# Shaping a helical minibinder against general odorant-binding protein 99a

A tryptophan in a loop of the target, general odorant-binding protein 99a, was the landmark of this site: both helices of a 64-residue minibinder rested against it.

Target sequence: MKYFIFTVLLAAMVYTDHDHWQIQTAENLQSYREVCVAEHGITPEQIAKYKSWNFPDDDKTHSYINCIFKKMGLFDDATGFNVDHLVLQLGQNQNKDEVKAKIEKCAEKNENNDSPAVWTYRGMKCFIGENLPLVQTSLKKSS

Starting binder: QSSSKSEEEKEMEEMQDFFDFMQKLLKELEEKKKSGEGDPEELEEEIISIRMMMFFQMMLMNAQ

A model of the two together, with the target as the first chain:
């Protein structure tokens, strides 16, 4: 009886510990942005900079980016970037190995012992720096 | 007409225009990939980068 109850509890814990993360929708993203803007006091001036792909190296910007990445389940302050979730979110209908390679280039370990917010910011800056120029070049070729 | 727009209105229009261009380009590249036109590895890389930028714009900014 005692061992049966213990076994049932362990099976229930394992069963309920499944990763319930799902790909995030545009509605989820809008909600997360609103919450993180309010939480970190992001101003209209700061938002205007972000809309031009300008993310200044300051504490508020670091915290804003960290807040959204965490809300999305893409980053954890203790373990860093969730590569599996990033691949699923970004790689729909794509070659998953190629998506993973691009993500792993920027989903850094915290070897510098930066704060979680600075750690998240560096990864985001890398993602943009590795991909935005290619997109801009591709847009020029198609116009 | 453009002299009457605020700096914020100009930036919003530019951001939306950029997102619309990315969507249009994405459709074109996906059709090329389906048809076998061009280098499939180069197309895949371009498509991934465009999807990543569209996603980061939606995630960090305010895009349709």
């Amino acid at each position: 009886m005692k061992y049966f109850i213990f076994t049932v509890l362990l099976a229930a814990m394992v069963y309920t510990d499944h990763d319930h993360w799902q790909i995030q929708t545009a509605e989820n993203l809008q909600s997360y942005r609103e919450v993180c803007v309010a939480e970190h006091g992001i101003t209209p001036e700061q938002i205007a900079k972000y809309k031009s792909w300008n993310f200044p190296d300051d504490d508020k910007t670091h915290s804003y980016i960290n807040c959204i990445f965490k809300k999305m389940g893409l980053f954890d302050d203790a373990t860093g970037f969730n590569v599996d979730h990033l691949v699923l979110q970004l790689g729909q209908n794509q070659n998953k190995d190629e998506v993973k390679a691009k993500i792993e280039k920027c989903a850094e370990k915290n070897e510098n012992n930066d704060s979680p917010a600075v750690w998240t910011y560096r990864g985001m800056k890398c993602f943009i720096g590795e991909n935005l120029p290619l997109v801009q070049t591709s847009l020029k070729k198609s116009s | 007409q453009s002299s009457s727009k605020s700096e914020e209105e100009k930036e919003m229009e530019e951001m939306q225009d950029f997102f619309d261009f990315m969507q249009k380009l994405l459709k074109e590249l996906e059709e090329k990939k389906k048809s076998g036109e061009g280098d499939p590895e180069e197309l895949e890389e371009e498509i991934i980068s465009i999807r990543m930028m569209m996603f980061f714009q939606m995630m960090l900014m305010n895009a349709q």

All structures and effects on binding described here were computed, not measured. Each candidate was made from the template, meaning the best design up to that point. Mutations always refer to the binder.

## S49W, M52F and M53R

On the binder's second helix, Ser49 hydrogen-bonded to target Lys102 and Asn131, Met52 touched target Leu90 and Phe127, and Met53 lay among target Trp53, Ile128, Asn131, Leu132 and Val135. With all three replaced, predicted binding was weaker. Trp49 lost the hydrogen bonds, Phe52 reached further nonpolar residues, and Arg53 retained only Trp53. Putting a charge in a largely hydrophobic patch was one plausible cost.

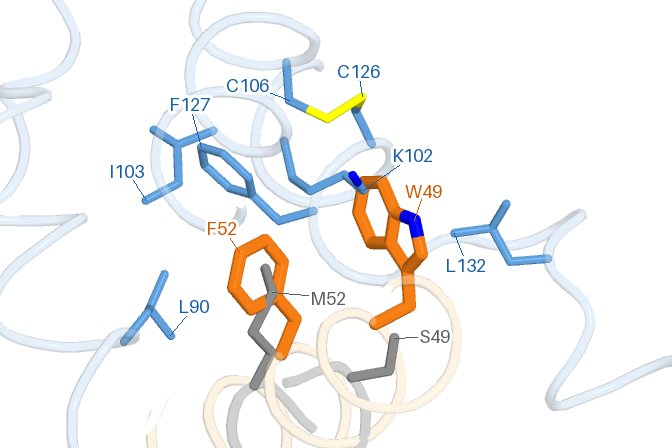
S49W and M52F near target Leu90, Lys102 and Phe127, with old side chains gray, new ones orange and target residues blue. The close-ups each come from a single predicted structure, whose polar contacts are dashed; a bond that most other predictions lack is treated as absent in the text.

## M59A

Binder Met59, near the end of the second helix, contacted target Leu29, Ile68, Phe69 and Met72. Trimming it to alanine was predicted to be helpful, and this candidate became the template. Ala59 kept only Leu29 and Met72, so the gain may have come from relieved crowding.

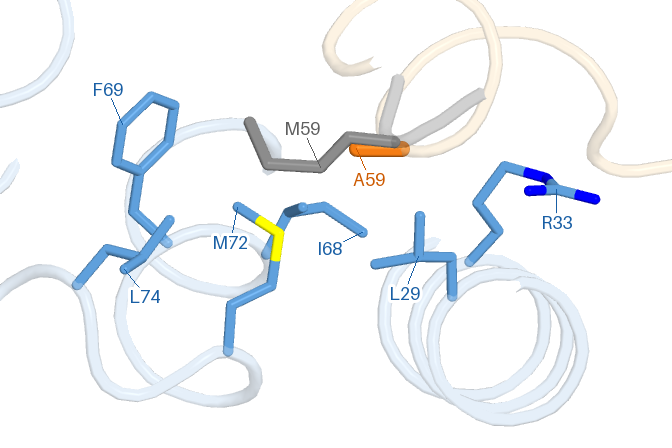
M59A beside target Leu29, Ile68, Phe69 and Met72.

## A59L, L60R and M61W

Binder Ala59 faced target Leu29 and Met72, Leu60 sat against target Phe55, Ile68 and Met124, and Met61 met the target's Trp53 loop. Predicted binding became much weaker, and the binder could not be placed reliably. Burying arginine or overfilling the site might have been responsible.

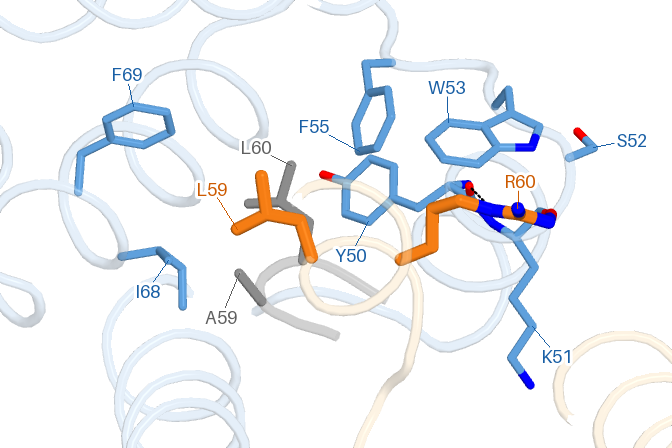
L60R and A59L with target Trp53, Phe55, Ile68 and Phe69.

## L60F

Besides its nonpolar contacts, binder Leu60 made a backbone hydrogen bond to target Tyr64. Phenylalanine here was predicted to be harmless but no improvement, so the template stayed. The ring preserved those interactions and reached target Ile65 and Phe69, suggesting a pocket with room to spare.

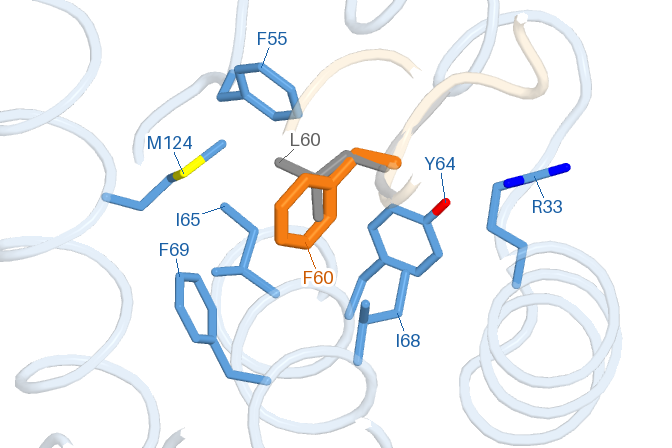
L60F among target Phe55, Tyr64, Ile65, Ile68, Phe69 and Met124.

## E45D, I48L and M53L

Binder Glu45 formed a salt bridge with target Lys102, Ile48 touched target Glu98, Val99 and Lys102, and Met53 occupied the patch beside target Trp53. Predicted binding was essentially unchanged, and the candidate was set aside. Asp45 lost the bridge, Leu48 traded Glu98 for target Leu90, and Leu53 released target Ile128. Small gains and losses may have cancelled.

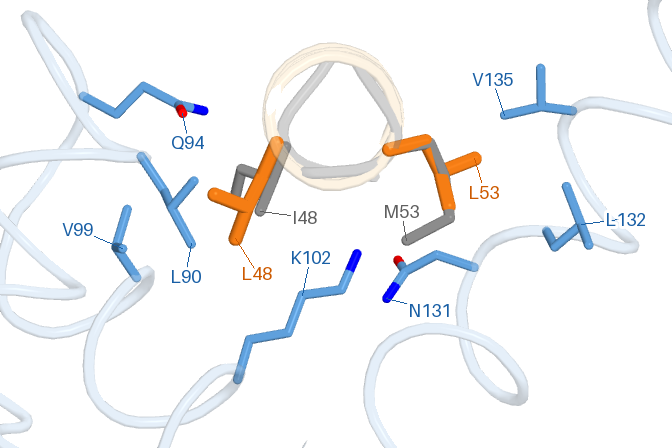
M53L and I48L near target Leu90, Val99, Leu132 and Val135.

## L25A, S49E and I50V

Leu25, on the binder's first helix, leaned on target Ser138 and Leu139, while Ser49 hydrogen-bonded to target Asn131 and Ile50 covered target Val135. The combination was predicted to be very harmful. Glu49 exchanged its hydrogen bond for a salt bridge to target Lys102, but Ala25 and Val50 made no lasting contact. The new charge pair apparently could not offset these losses.

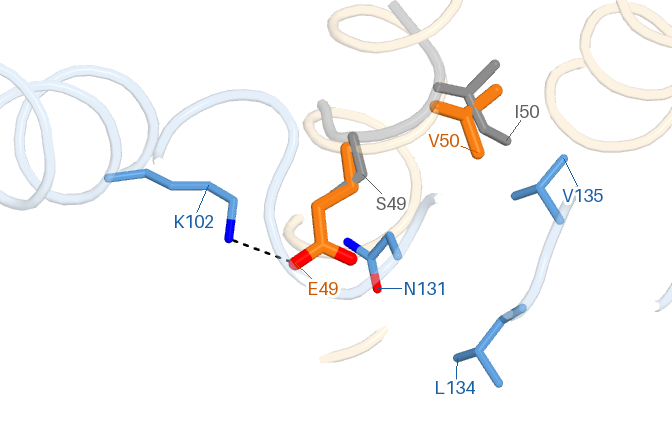
S49E and I50V near target Lys102, Asn131 and Val135.

## E46V

Binder Glu46 touched target Leu134 and hydrogen-bonded to Ser138. Valine left predicted binding about level and was not adopted. It kept only the Leu134 contact, implying that the hydrogen bond contributed little.

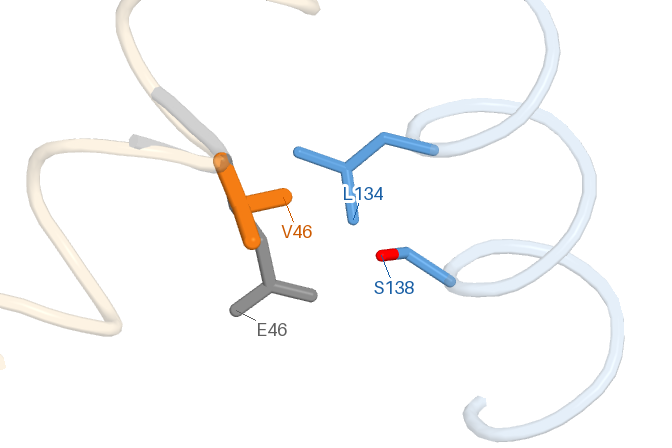
E46V beside target Leu134 and Ser138.

## M22F

Met22, on the binder's first helix, rested on target Val135. This single mutation made predicted binding much weaker, leaving no dependable model of the complex. A rigid ring probably could not fit where flexible methionine had.

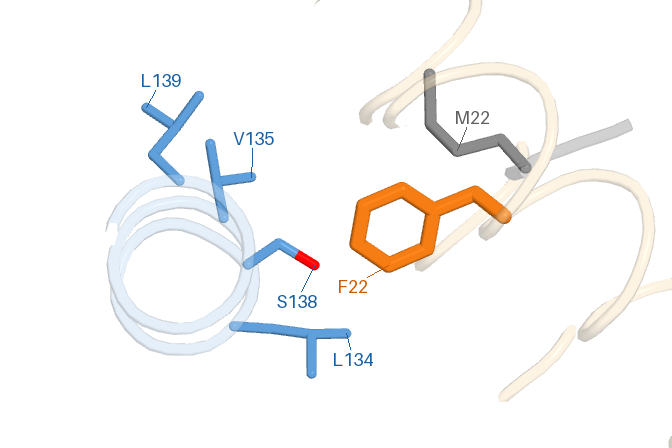
M22F with target Leu134, Val135, Ser138 and Leu139.

## E41L

Binder Glu41, early in the second helix, lay near another negative charge, target Glu98. Leucine was predicted to be harmless, and the template was unchanged. Leu41 only grazed Glu98, and any repulsion it removed was presumably minor.

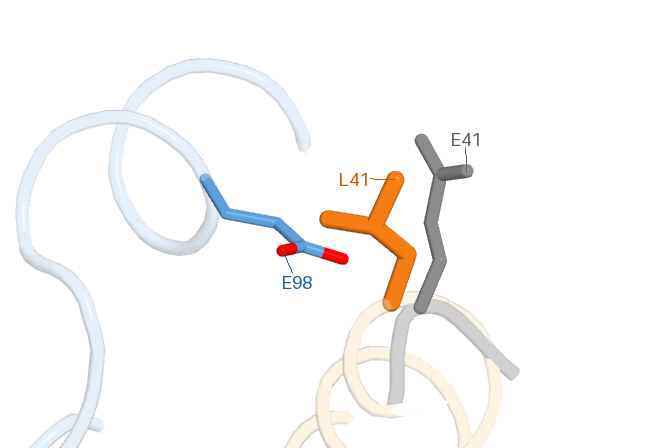
E41L near target Glu98.

## M15Q, I47S and L60I

Binder Met15 contacted target Lys51, Ile47 brushed target Gln94, and Leu60 occupied the pocket by target Tyr64. Together, the mutations were predicted to be harmful. Gln15 and Ser47 kept the same partners, whereas Ile60 gained target Ile65 but lost Ile68 and Met124. Isoleucine branches close to the backbone and may have fitted poorly, although it was not tested alone.

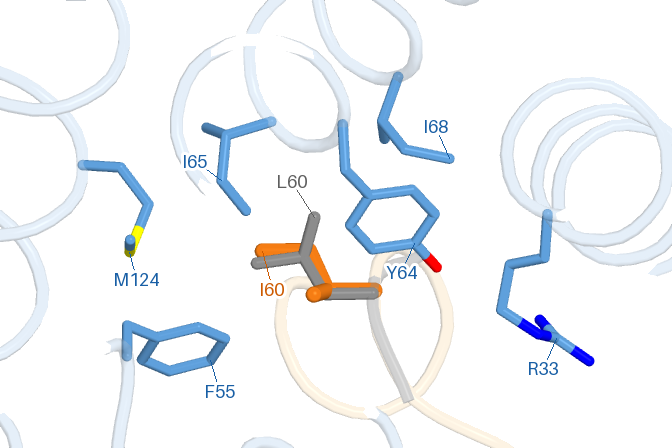
L60I among target Phe55, Tyr64, Ile65, Ile68 and Met124.

## I47R, Q57I and N62L

Binder Ile47 skimmed target Gln94, Gln57 lay against target Trp53, and Asn62, just past the second helix, made a backbone hydrogen bond to target Arg33. Much weaker predicted binding followed. Arg47 settled against Gln94, Ile57 added target Ile128 and Leu132, and Leu62 reached target Val37 and Ile47. However, the Arg33 bond disappeared, as did contacts from binder Met15 and Leu25, so the new packing may have shifted the first helix.

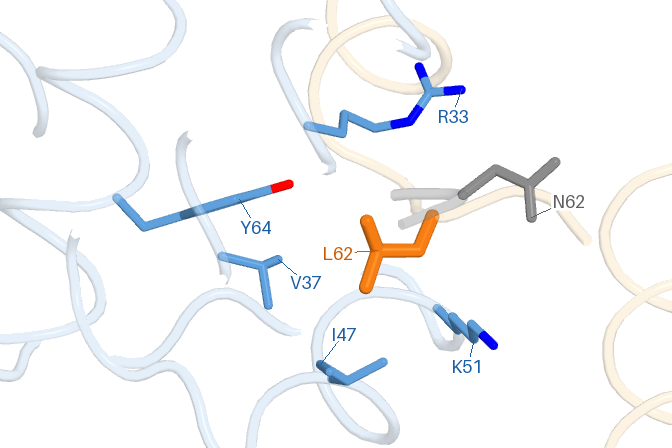
N62L near target Arg33, Val37 and Ile47.

## M12E, I48L and L60F

Met12, on the binder's first helix, scarcely reached target Lys51. Binder Ile48 lay by target Glu98 and Val99, and Leu60 by target Phe55, Ile68 and Met124. Predicted binding was stronger, and all three mutations entered the template.

Glu12 formed a salt bridge with Lys51, Leu48 reached target Leu90, and Phe60 filled more of its pocket. Binder Glu44 also gained hydrogen bonds to target Gln94. L60F alone and I48L in another combination had brought no gain, which made the salt bridge an attractive explanation, though a joint effect remained possible.

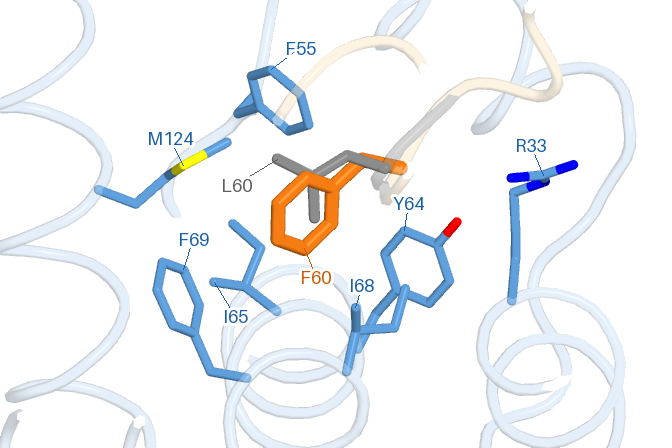
L60F surrounded by target Phe55, Tyr64, Ile68, Phe69 and Met124.

## E9Q, M53L and N62G

Binder Glu9 had no consistent partner, Met53 spanned the patch from target Trp53 to Val135, and Asn62 touched target Arg33. This set was predicted to be helpful and was carried forward. Gln9 stayed off the interface, Gly62 hardly met Arg33, and Leu53 gave up target Ile128, which binder Phe56 picked up. The contacts did not clearly explain the gain, and M53L had earlier belonged to a neutral combination.

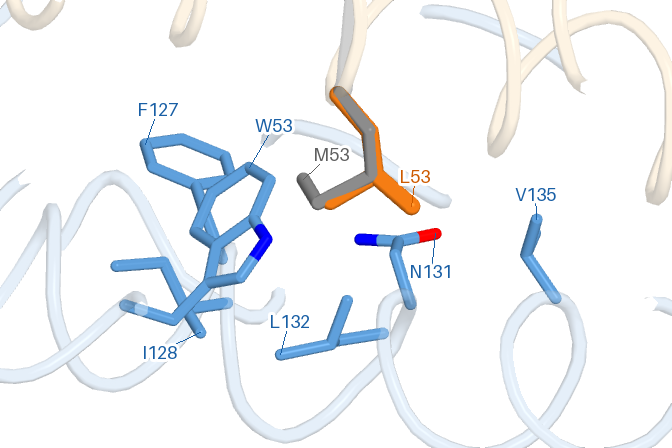
M53L near target Trp53, Ile128, Leu132 and Val135.

## I50M, Q57I and F60R

Binder Ile50 touched target Val135, Gln57 touched target Trp53, and Phe60 filled the pocket by target Tyr64. Replacing them was predicted to be very harmful, and no trustworthy binding arrangement emerged. Arginine in a nonpolar pocket was again a suspect, but Q57I had also appeared in an earlier large setback.

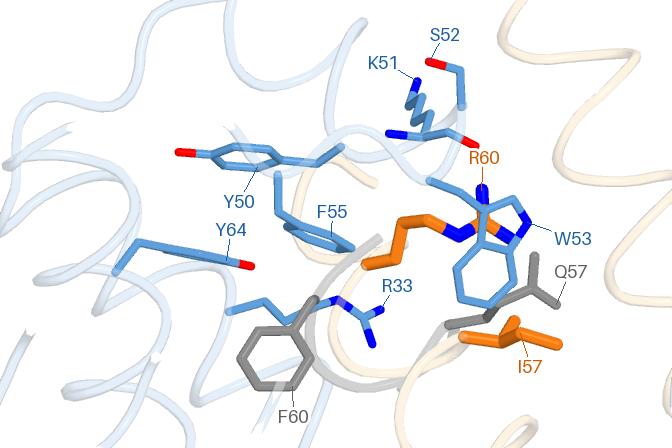
F60R and Q57I with target Trp53, Phe55 and Tyr64.

## A59Q

In this template, binder Ala59 contacted only target Leu29. With glutamine, predicted binding was much weaker. Gln59 extended to target Ile68 and Met72, much as methionine had, probably restoring the crowding while also burying a polar amide.

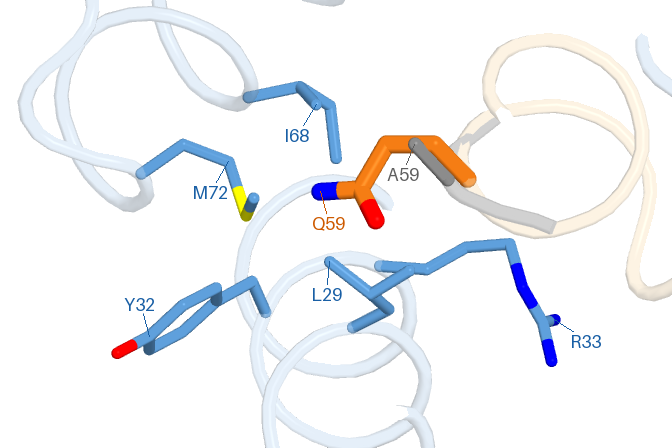
A59Q beside target Leu29, Ile68 and Met72.

## M52H

Binder Met52 lay against target Leu90 and Phe127. Histidine was predicted to be harmless, but offered no advantage and was not kept. It held both contacts and added target Asn131, suggesting that this partly polar spot accommodated either side chain.

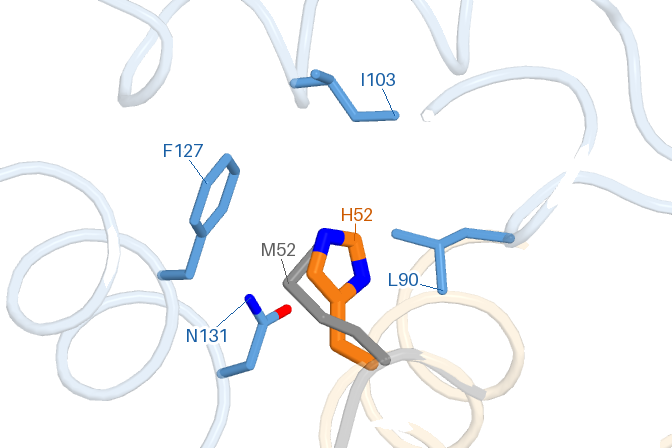
M52H near target Leu90, Phe127 and Asn131.

## The final design: E9Q, M12E, I48L, M53L, M59A, L60F and N62G

The best design was the template established by E9Q, M53L and N62G. Its predicted binding was much stronger than the starting binder's, and its interface was modelled with confidence.

Final binder: QSSSKSEEQKEEEEMQDFFDFMQKLLKELEEKKKSGEGDPEELEEEILSIRMLMFFQMAFMGAQ

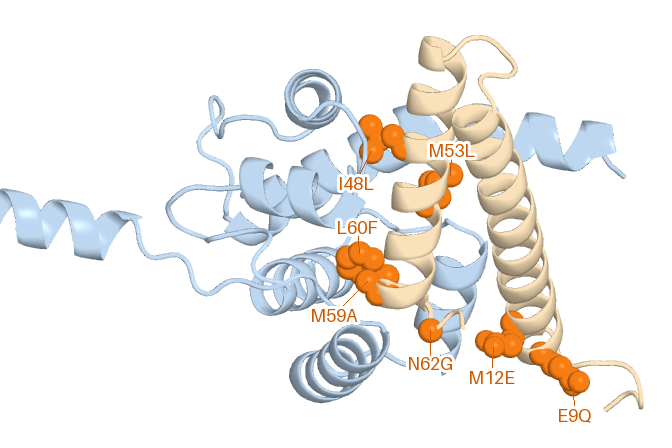
The final complex, with the target pale blue, the binder pale orange and the mutated side chains as orange spheres.

## What this target wanted

The predictions favored a hydrophobic face on the binder's second helix. Leu48 and Met52 covered target Leu90, binder Phe55 met target Met72 and Leu74, and Leu53, Phe56 and Met61 gathered around target Trp53. Position 60 suited leucine or phenylalanine, while position 59 did best with alanine, the only gain traced to a single mutation.

On the first helix, binder Phe18, Phe21 and Met22 covered the nonpolar surface around target Val135 and Leu139. Polar partners bordered this core, with binder Glu12 paired to target Lys51, Glu44 to target Gln94 and Ser49 to target Asn131.

The predictions disfavored longer side chains at binder position 59 and phenylalanine at 22. Less certainly, because these came in combinations, they argued against arginine at 53 or 60, isoleucine at 57 or 60, and shrinking 25 and 50 while replacing Ser49. Extra contacts alone did not ensure stronger predicted binding.